Mutating an antibody Fv against a TnsD family Tn7-like transposition protein

Target, from Enterobacteriaceae: SLPTKINIFTELLIKSMAVRGFSLASIAEKNSLSEGAVSSVISSCYGLCSWRKKCKKDSLRRRHKQKILRFIHNQSVSITRKLVKESCYASFYWLNKHECDWLNSCLPKTIRCYKNKRVDWSERDIISSSLINDVLSQGQYSMSLTSLDALLGGHGWLLKYRDKLPMTMILLRKMELIK

Starting Fv: VH: EVQLVQSGAEVKKPGASVKVSCKASGYNFFIYGHYWVRQAPGQGLEWIGEINLFFGVINFNEKFKSRATLTVDTSTSTAYLELSSLRSEDTAVYYCARDGRYSYWGQGTLVTVSS VL: DIQMTQSPSSLSASVGDRVTITCKASQNVNKYLAWFQQKPGKAPKGLIYSADKLESGVPSRFSGSGSGTDFTLTISSLQPEDFATYYCQQSYGGLSTFGQGTKVEIK

Modelled complex:
Amino acid sequence: SLPTKINIFTELLIKSMAVRGFSLASIAEKNSLSEGAVSSVISSCYGLCSWRKKCKKDSLRRRHKQKILRFIHNQSVSITRKLVKESCYASFYWLNKHECDWLNSCLPKTIRCYKNKRVDWSERDIISSSLINDVLSQGQYSMSLTSLDALLGGHGWLLKYRDKLPMTMILLRKMELIK
Amino acid sequence: EVQLVQSGAEVKKPGASVKVSCKASGYNFFIYGHYWVRQAPGQGLEWIGEINLFFGVINFNEKFKSRATLTVDTSTSTAYLELSSLRSEDTAVYYCARDGRYSYWGQGTLVTVSS
Amino acid sequence: DIQMTQSPSSLSASVGDRVTITCKASQNVNKYLAWFQQKPGKAPKGLIYSADKLESGVPSRFSGSGSGTDFTLTISSLQPEDFATYYCQQSYGGLSTFGQGTKVEIK
Repeated sequence: SLPTKINIFTELLIKSMAVRGFSLASIAEKNSLSEGAVSSVISSCYGLCSWRKKCKKDSLRRRHKQKILRFIHNQSVSITRKLVKESCYASFYWLNKHECDWLNSCLPKTIRCYKNKRVDWSERDIISSSLINDVLSQGQYSMSLTSLDALLGGHGWLLKYRDKLPMTMILLRKMELIK
Repeated sequence: EVQLVQSGAEVKKPGASVKVSCKASGYNFFIYGHYWVRQAPGQGLEWIGEINLFFGVINFNEKFKSRATLTVDTSTSTAYLELSSLRSEDTAVYYCARDGRYSYWGQGTLVTVSS
Repeated sequence: DIQMTQSPSSLSASVGDRVTITCKASQNVNKYLAWFQQKPGKAPKGLIYSADKLESGVPSRFSGSGSGTDFTLTISSLQPEDFATYYCQQSYGGLSTFGQGTKVEIK
């Protein structure tokens, strides 16, 4: 085989990015290499190719779910399946293919009961952390814990359900509102 | 524009039930809780209860717990209060309100309970 | 069951006066306290949330303070449109209670 001209530092960066699930195109661009050269380095590590693809898929899953949930939160009108499909086309089709049950569960349905339904806390954690991230992105670092709770209509519930909201708790610690 | 529009005035006999609707617009109905308050003529505000789908909570003032039902219809963005076994002292204006950092109130629904 | 005691039940004041209304909770409600204004025949209007945060569009002459059990609504310079009944509401833990109201009248 022809010798590669990739130094050890560049090789380690490629492998590090692959472990984190970056695309071949992104790794190649960052390192000023062809995708073929990057693929060759990744293939030299047992199991790294399949690991990168799994992490990339997991990352895409998270991003697509976040896009749908943020769209739903930000709407001022009743949500329909058609509206979501038209407004979030790429995410809708990806999720319909890979997470159909989840996608169907987050679209509007009729609820006529006075008793609590079982709550999907993973979904609630994504929503609450997304809303708090929006506050951070707007530079509102001085908001109190009670003001953030109120943002979600909570009455001490953000902390009451903290064990169910790990992503949200990470952000609250980042904002220094909890230990 | 956030708006809460309630159903019209009701006249009921003692022992009957009433169901007041509250149609919401201008916001994501799912995220916010909705609560109900009544005000008898010449009296103060009395909290009845709240339904919050985001946190999965339904709470009632103990006074109303046996007679009040709170429901929502997310497809029409409408909240409902049903109060059963009505008495003359249930005569009041009934308000719905959106919970959250800013409060928004419906226009009120007069329920009159008389023989 | 948390009781809210509002003081005074009524007061008379002139335009330009500083007005202070207090609310005392029977238990610690942290900062889960809101203030509302109500004029005859109208729905209540929110003024203050989280004890001391001004709602959007509310004039800056309104302010709230307090935490725990003792809360205050202050109107720094009373205006003609401020003659109304004021209510506090605690909502800590999701079981809410209103104070009995304070009627602010023209002297």

The site combines target helices bearing Arg124, Leu152 and Trp157 with a loop running from Gly153 through His155 to Gly156. Heavy and light chain residues carry the prefixes H: and L: and are numbered sequentially along each chain; unprefixed residues are the target's. Every structure and binding effect here, however plausible, is computed rather than measured. Each round mutates the parent sequence, the best design so far, which stays in place unless a variant beats it.

Round 1. Is the L:p.Tyr92Asn variant going to bind the target worse?

Result: No, it is predicted to bind about equally. In CDR-L3, both tyrosine and asparagine only graze His155, so the ring probably contributes little.

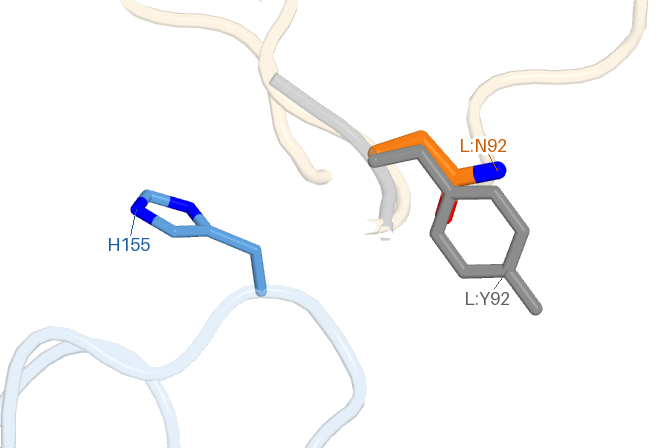
L:p.Tyr92Asn beside His155, with the old side chain gray, the new one orange and target residues blue, as in all close-ups. The close-ups each come from a single predicted structure, whose polar contacts are dashed; the text goes by what most predictions agree on, which may be fewer bonds.

Round 2. Should H:p.Asp99Asn be avoided?

Result: No, it boosts predicted binding and becomes the parent sequence. In CDR-H3, aspartate hydrogen-bonds to His155, whereas asparagine lies against Gly153 and bonds to its backbone. H:Glu50 now rests on His155 too. A neutral amide, able to donate hydrogen bonds, may suit this loop better than a second acid near H:Glu50.

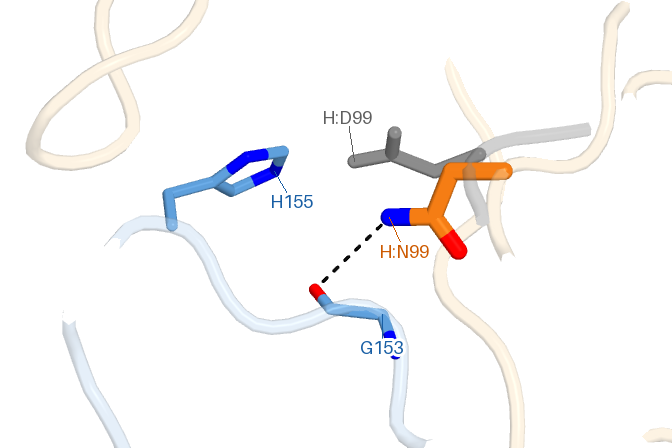
H:p.Asp99Asn with Gly153 and His155.

Round 3. Does H:p.Phe55Ala/L:p.Tyr92Leu/L:p.Gly93Ser leave binding unchanged?

Result: No, predicted binding falls sharply, and no reliable complex emerges. In the parent, H:Phe55 of CDR-H2 nestles among Trp121, Leu152, Gly154, Trp157 and Tyr161, a largely aromatic pocket that alanine could hardly fill. L:Gly93 makes a backbone hydrogen bond with His155 that serine might strain, while L:Tyr92 is peripheral. The lost ring is the likeliest cause, but it is not tested alone.

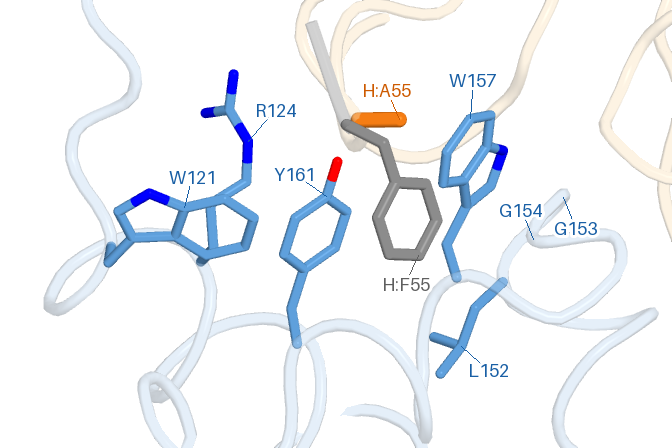
H:p.Phe55Ala with Trp121, Leu152, Trp157 and Tyr161.

Round 4. Rank H:p.Phe54Trp against the parent sequence: which binds the target more strongly?

Result: The parent is predicted to bind far more strongly; the variant cannot be placed with confidence. H:Phe54 sits against Arg124, Ile127 and Leu152, with its backbone hydrogen-bonded to Arg124. Tryptophan is also aromatic, so its greater bulk is probably the trouble.

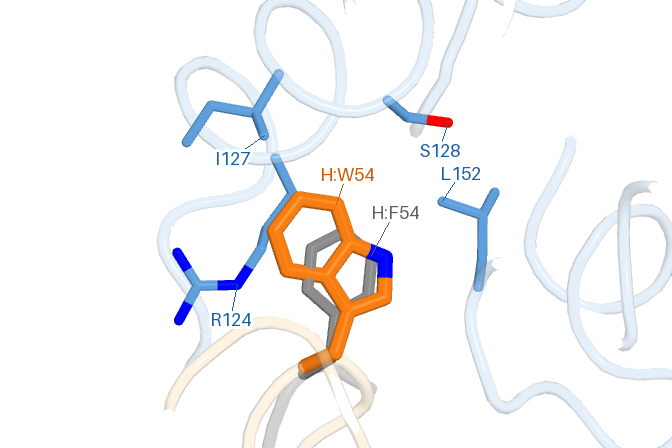
H:p.Phe54Trp with Arg124, Ile127, Ser128 and Leu152.

Round 5. For H:p.Val57Pro/H:p.Arg101Ile, in which direction does binding change?

Result: Steeply downward in the prediction, with no dependable binding geometry. H:Val57 leans on Trp157, and proline could distort its CDR-H2 backbone. H:Arg101 hydrogen-bonds to Gln140, makes a backbone bond with Ala150 and lies along Leu151; isoleucine lacks its reach and polar tip. Either mutation could be responsible.

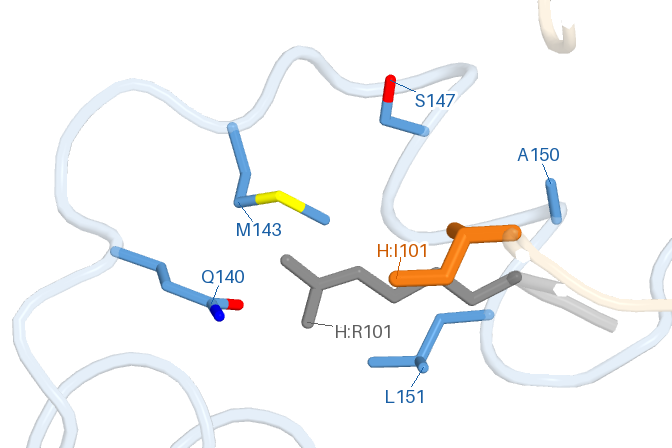
H:p.Arg101Ile with Gln140, Ala150 and Leu151.

Round 6. Is the H:p.Phe30Trp/H:p.Tyr32Phe/H:p.Phe54Arg variant going to bind worse?

Result: Yes, it is predicted to be much worse, and its position on the target is uncertain. In the parent's CDR-H1, H:Phe30 contacts Arg124 and H:Tyr32 just brushes Leu151. Arginine at H:54 would bring positive charge beside Arg124 and into a hydrophobic patch. That is a plausible cause, though the CDR-H1 mutations may share the blame.

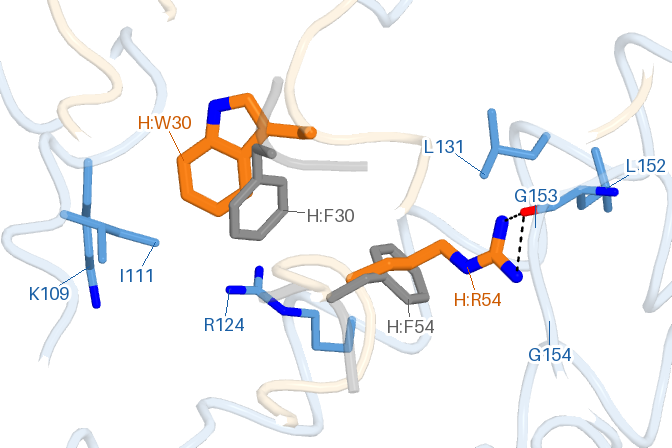
H:p.Phe54Arg and H:p.Phe30Trp with Arg124, Leu131 and Leu152.

Round 7. Should L:p.Ser91Ala be avoided?

Result: Yes, predicted binding drops heavily, leaving no trustworthy model of the complex. L:Ser91 in CDR-L3 presses against His155 and hydrogen-bonds to it through both backbone and side chain. Alanine removes only the hydroxyl, which suggests that this small group anchors the histidine.

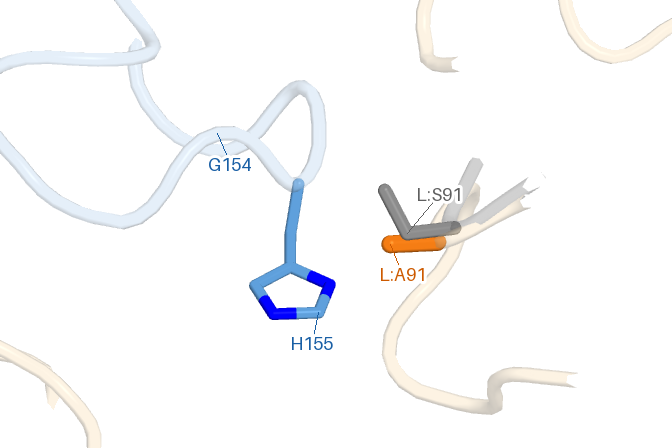
L:p.Ser91Ala with Gly154 and His155.

Round 8. Does H:p.Phe30Met/L:p.Ser50Pro leave binding unchanged?

Result: No, predicted binding goes up, and both mutations join the parent sequence. Methionine at H:30 gives up the ring's contact with Arg124 and finds no lasting replacement. In CDR-L2, serine touches Ser147, whereas proline rests on Thr146, and neighboring L:Tyr49 gains contact with Ala150. Proline may seat this loop better on the target helix, but neither mutation is isolated.

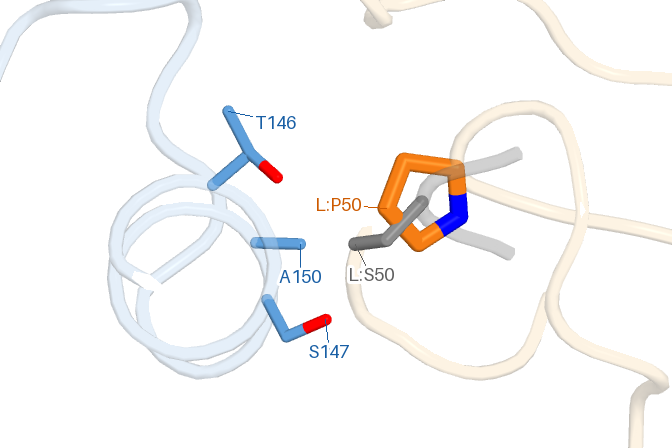
L:p.Ser50Pro with Thr146, Ser147 and Ala150.

Round 9. Rank H:p.Asn28Ser/H:p.Asn52Asp/L:p.Tyr92Arg against the parent sequence: which binds more strongly?

Result: The parent, by a wide predicted margin. Aspartate at H:52 still touches Trp157 but loses asparagine's hydrogen bond to the Gly153 backbone. H:Asn99 also loses a bond that it makes to His155 in this parent. H:Ser28 and L:Arg92 merely skim His73 and His155, respectively, replacing similarly marginal residues. Negative charge near the target backbone may be the problem, though the mutations cannot be separated.

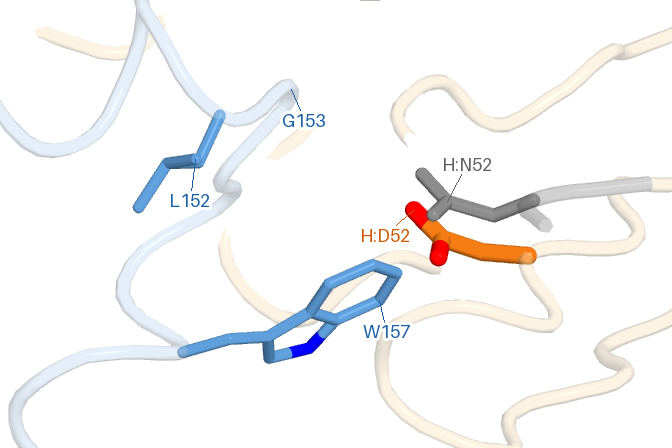
H:p.Asn52Asp with Leu152, Gly153 and Trp157.

Round 10. For H:p.Phe54Tyr/L:p.Lys31Leu, in which direction does binding change?

Result: Downward: predicted binding deteriorates. Tyrosine keeps the ring's contacts and adds hydrogen bonds to Ser128 and the Arg124 backbone. In CDR-L1, leucine settles on Thr146, which lysine hardly reaches. These gains do not explain the decline. Burying a hydroxyl may cost more than its bonds return, or losing the lysine may matter.

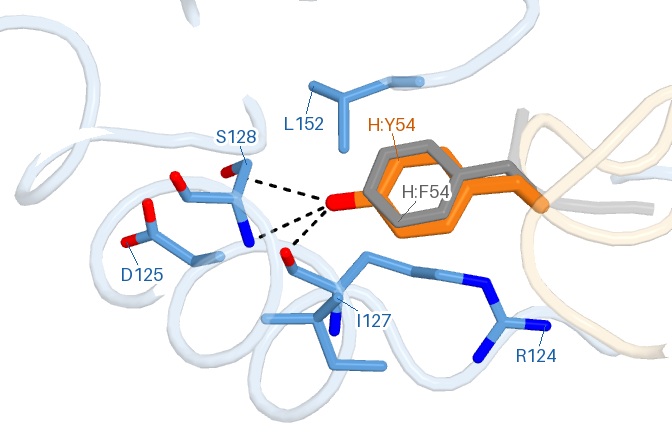
H:p.Phe54Tyr with Arg124, Ile127, Ser128 and Leu152.

Round 11. Is the L:p.Lys53Arg variant going to bind worse?

Result: No, the prediction is about equal, so the parent stands. This CDR-L2 lysine grazes Ser147, and arginine grazes Met143 as well. Exchanging one long cation for another at the rim seems to matter little.

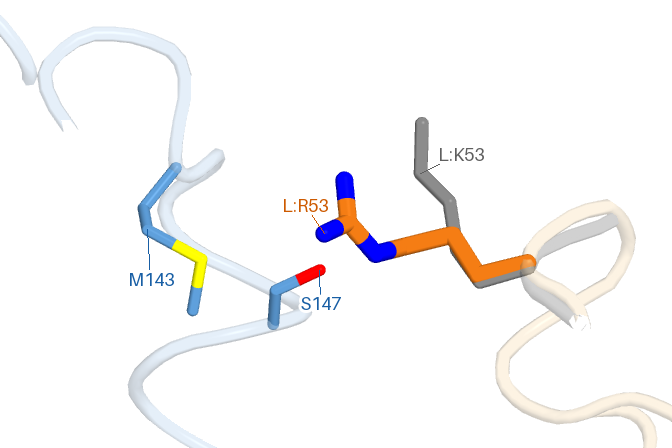
L:p.Lys53Arg with Met143 and Ser147.

Round 12. Should H:p.Glu50Met/L:p.Gly93Asp/L:p.Gly94Pro be avoided?

Result: Yes, predicted binding drops severely, and no convincing complex forms. All these positions border His155. Methionine cannot reproduce the hydrogen bond from H:Glu50. Replacing L:Gly93, with its backbone bond to the histidine, and the lightly touching L:Gly94 could also reshape CDR-L3. Their separate effects are unknown.

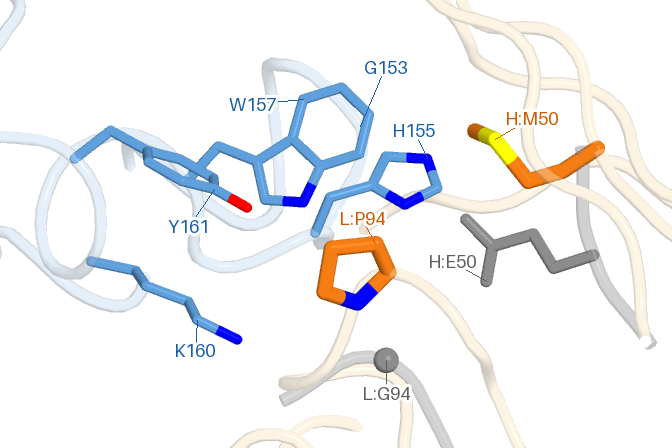
H:p.Glu50Met and L:p.Gly94Pro with His155, Trp157 and Lys160.

Round 13. Does H:p.Tyr32Val/L:p.Leu33Phe/L:p.Tyr92Asn leave binding unchanged?

Result: No, predicted binding rises, and this variant becomes the parent sequence. H:Val32 brushes Leu151 and Leu152 much as tyrosine does, L:33 makes no steady target contact before or after, and L:Asn92, earlier neutral alone, remains marginal. Elsewhere, H:Asn52 gains a hydrogen bond to the Leu152 backbone and H:Phe54 reaches Ser128, while H:Asn99 loses its bonds to Gly153 and His155. The benefit may come indirectly from resettled loops, with no single mutation earning the credit.

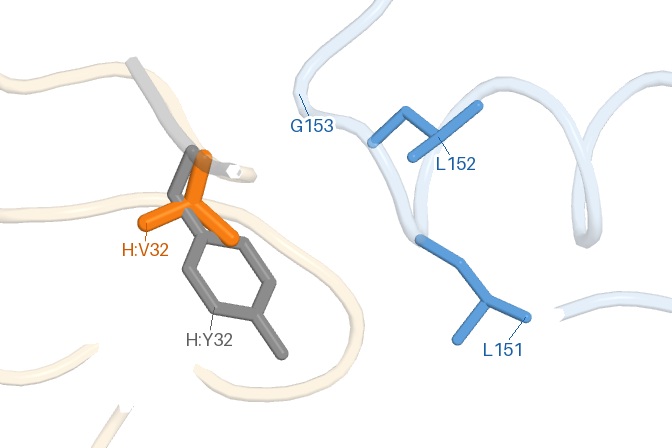
H:p.Tyr32Val with Leu151, Leu152 and Gly153, the old binder laid onto the new pose.

Round 14. Rank H:p.Asn52Ser/H:p.Leu53Ile against the parent sequence: which binds more strongly?

Result: Neither; they look equivalent in the prediction, and the parent stays. Serine loses asparagine's bonds to the Leu152 and Gly153 backbone and hardly reaches Trp157. Isoleucine preserves leucine's contact with Tyr114 and backbone bond to Arg124. H:Ile31 gains contacts with Ile127 and Leu152, perhaps compensating. The H:Asn52 bonds thus seem dispensable here, so their loss alone may not explain round 9.

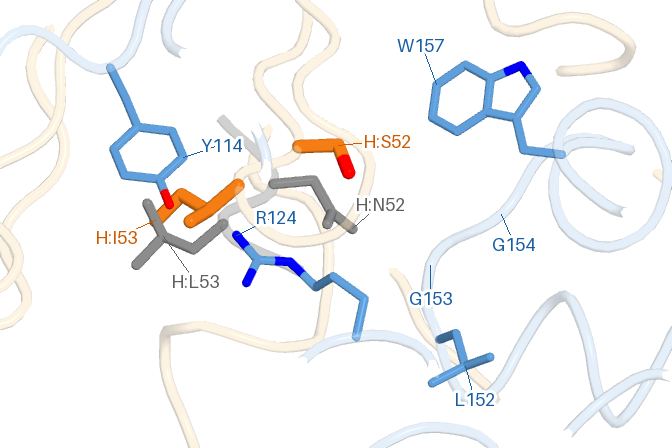
H:p.Leu53Ile and H:p.Asn52Ser with Tyr114, Arg124, Gly153 and Trp157.

Round 15. For H:p.Phe54Glu, in which direction does binding change?

Result: Far downward, by prediction. Glutamate hydrogen-bonds to Ser128 but loses the ring's contacts with Arg124, Ile127 and Leu152, along with the backbone bond to Arg124. H:Phe55 also slips off Trp121. Despite the nearby arginine, this patch seems to want a nonpolar ring rather than an opposite charge.

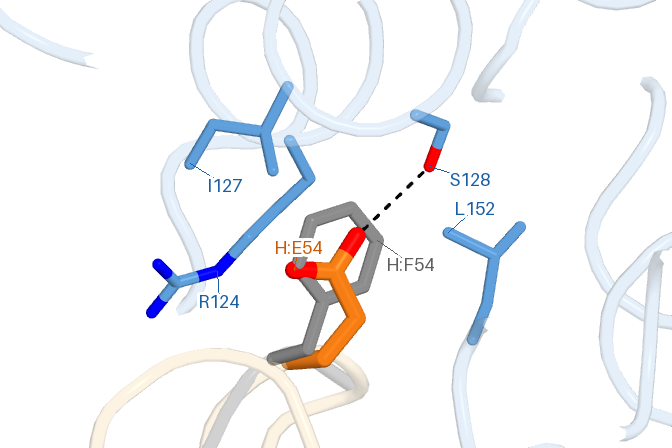
H:p.Phe54Glu with Arg124, Ile127, Ser128 and Leu152, the old binder laid onto the new pose.

The best design comes from round 13 and carries H:p.Phe30Met/H:p.Tyr32Val/H:p.Asp99Asn/L:p.Leu33Phe/L:p.Ser50Pro/L:p.Tyr92Asn. It is predicted to bind far better than the starting Fv, with a confidently modelled interface.

Its sequence: VH: EVQLVQSGAEVKKPGASVKVSCKASGYNFMIVGHYWVRQAPGQGLEWIGEINLFFGVINFNEKFKSRATLTVDTSTSTAYLELSSLRSEDTAVYYCARNGRYSYWGQGTLVTVSS VL: DIQMTQSPSSLSASVGDRVTITCKASQNVNKYFAWFQQKPGKAPKGLIYPADKLESGVPSRFSGSGSGTDFTLTISSLQPEDFATYYCQQSNGGLSTFGQGTKVEIK

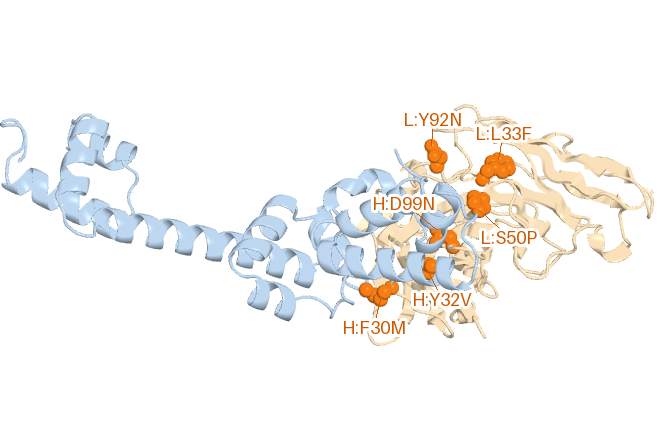
The whole final complex, with the target pale blue, the binder pale orange and side chains that differ from the start as orange spheres.

For this target, the predictions favor phenylalanine at H:54 against Arg124, Ile127 and Leu152, and the ring of H:Phe55 among Trp121, Trp157 and Tyr161. Around His155 they favor the L:Ser91 hydroxyl and, on evidence from combined mutations, H:Glu50 and a flexible L:Gly93. They prefer neutral asparagine to aspartate at H:99 beside Gly153. L:Tyr32, never mutated, hydrogen-bonds to Asp149 and the Gly156 backbone, while L:Tyr49, L:Pro50 and H:Arg101 cover the helix from Thr146 to Leu151. Rim positions L:53 and L:92 tolerate at least some change. The predictions argue against bulkier or charged residues at H:54 and against removing the hydrogen-bonding partners H:Glu50 and L:Ser91, and more tentatively against tyrosine at H:54, an acid at H:52 or proline at H:57.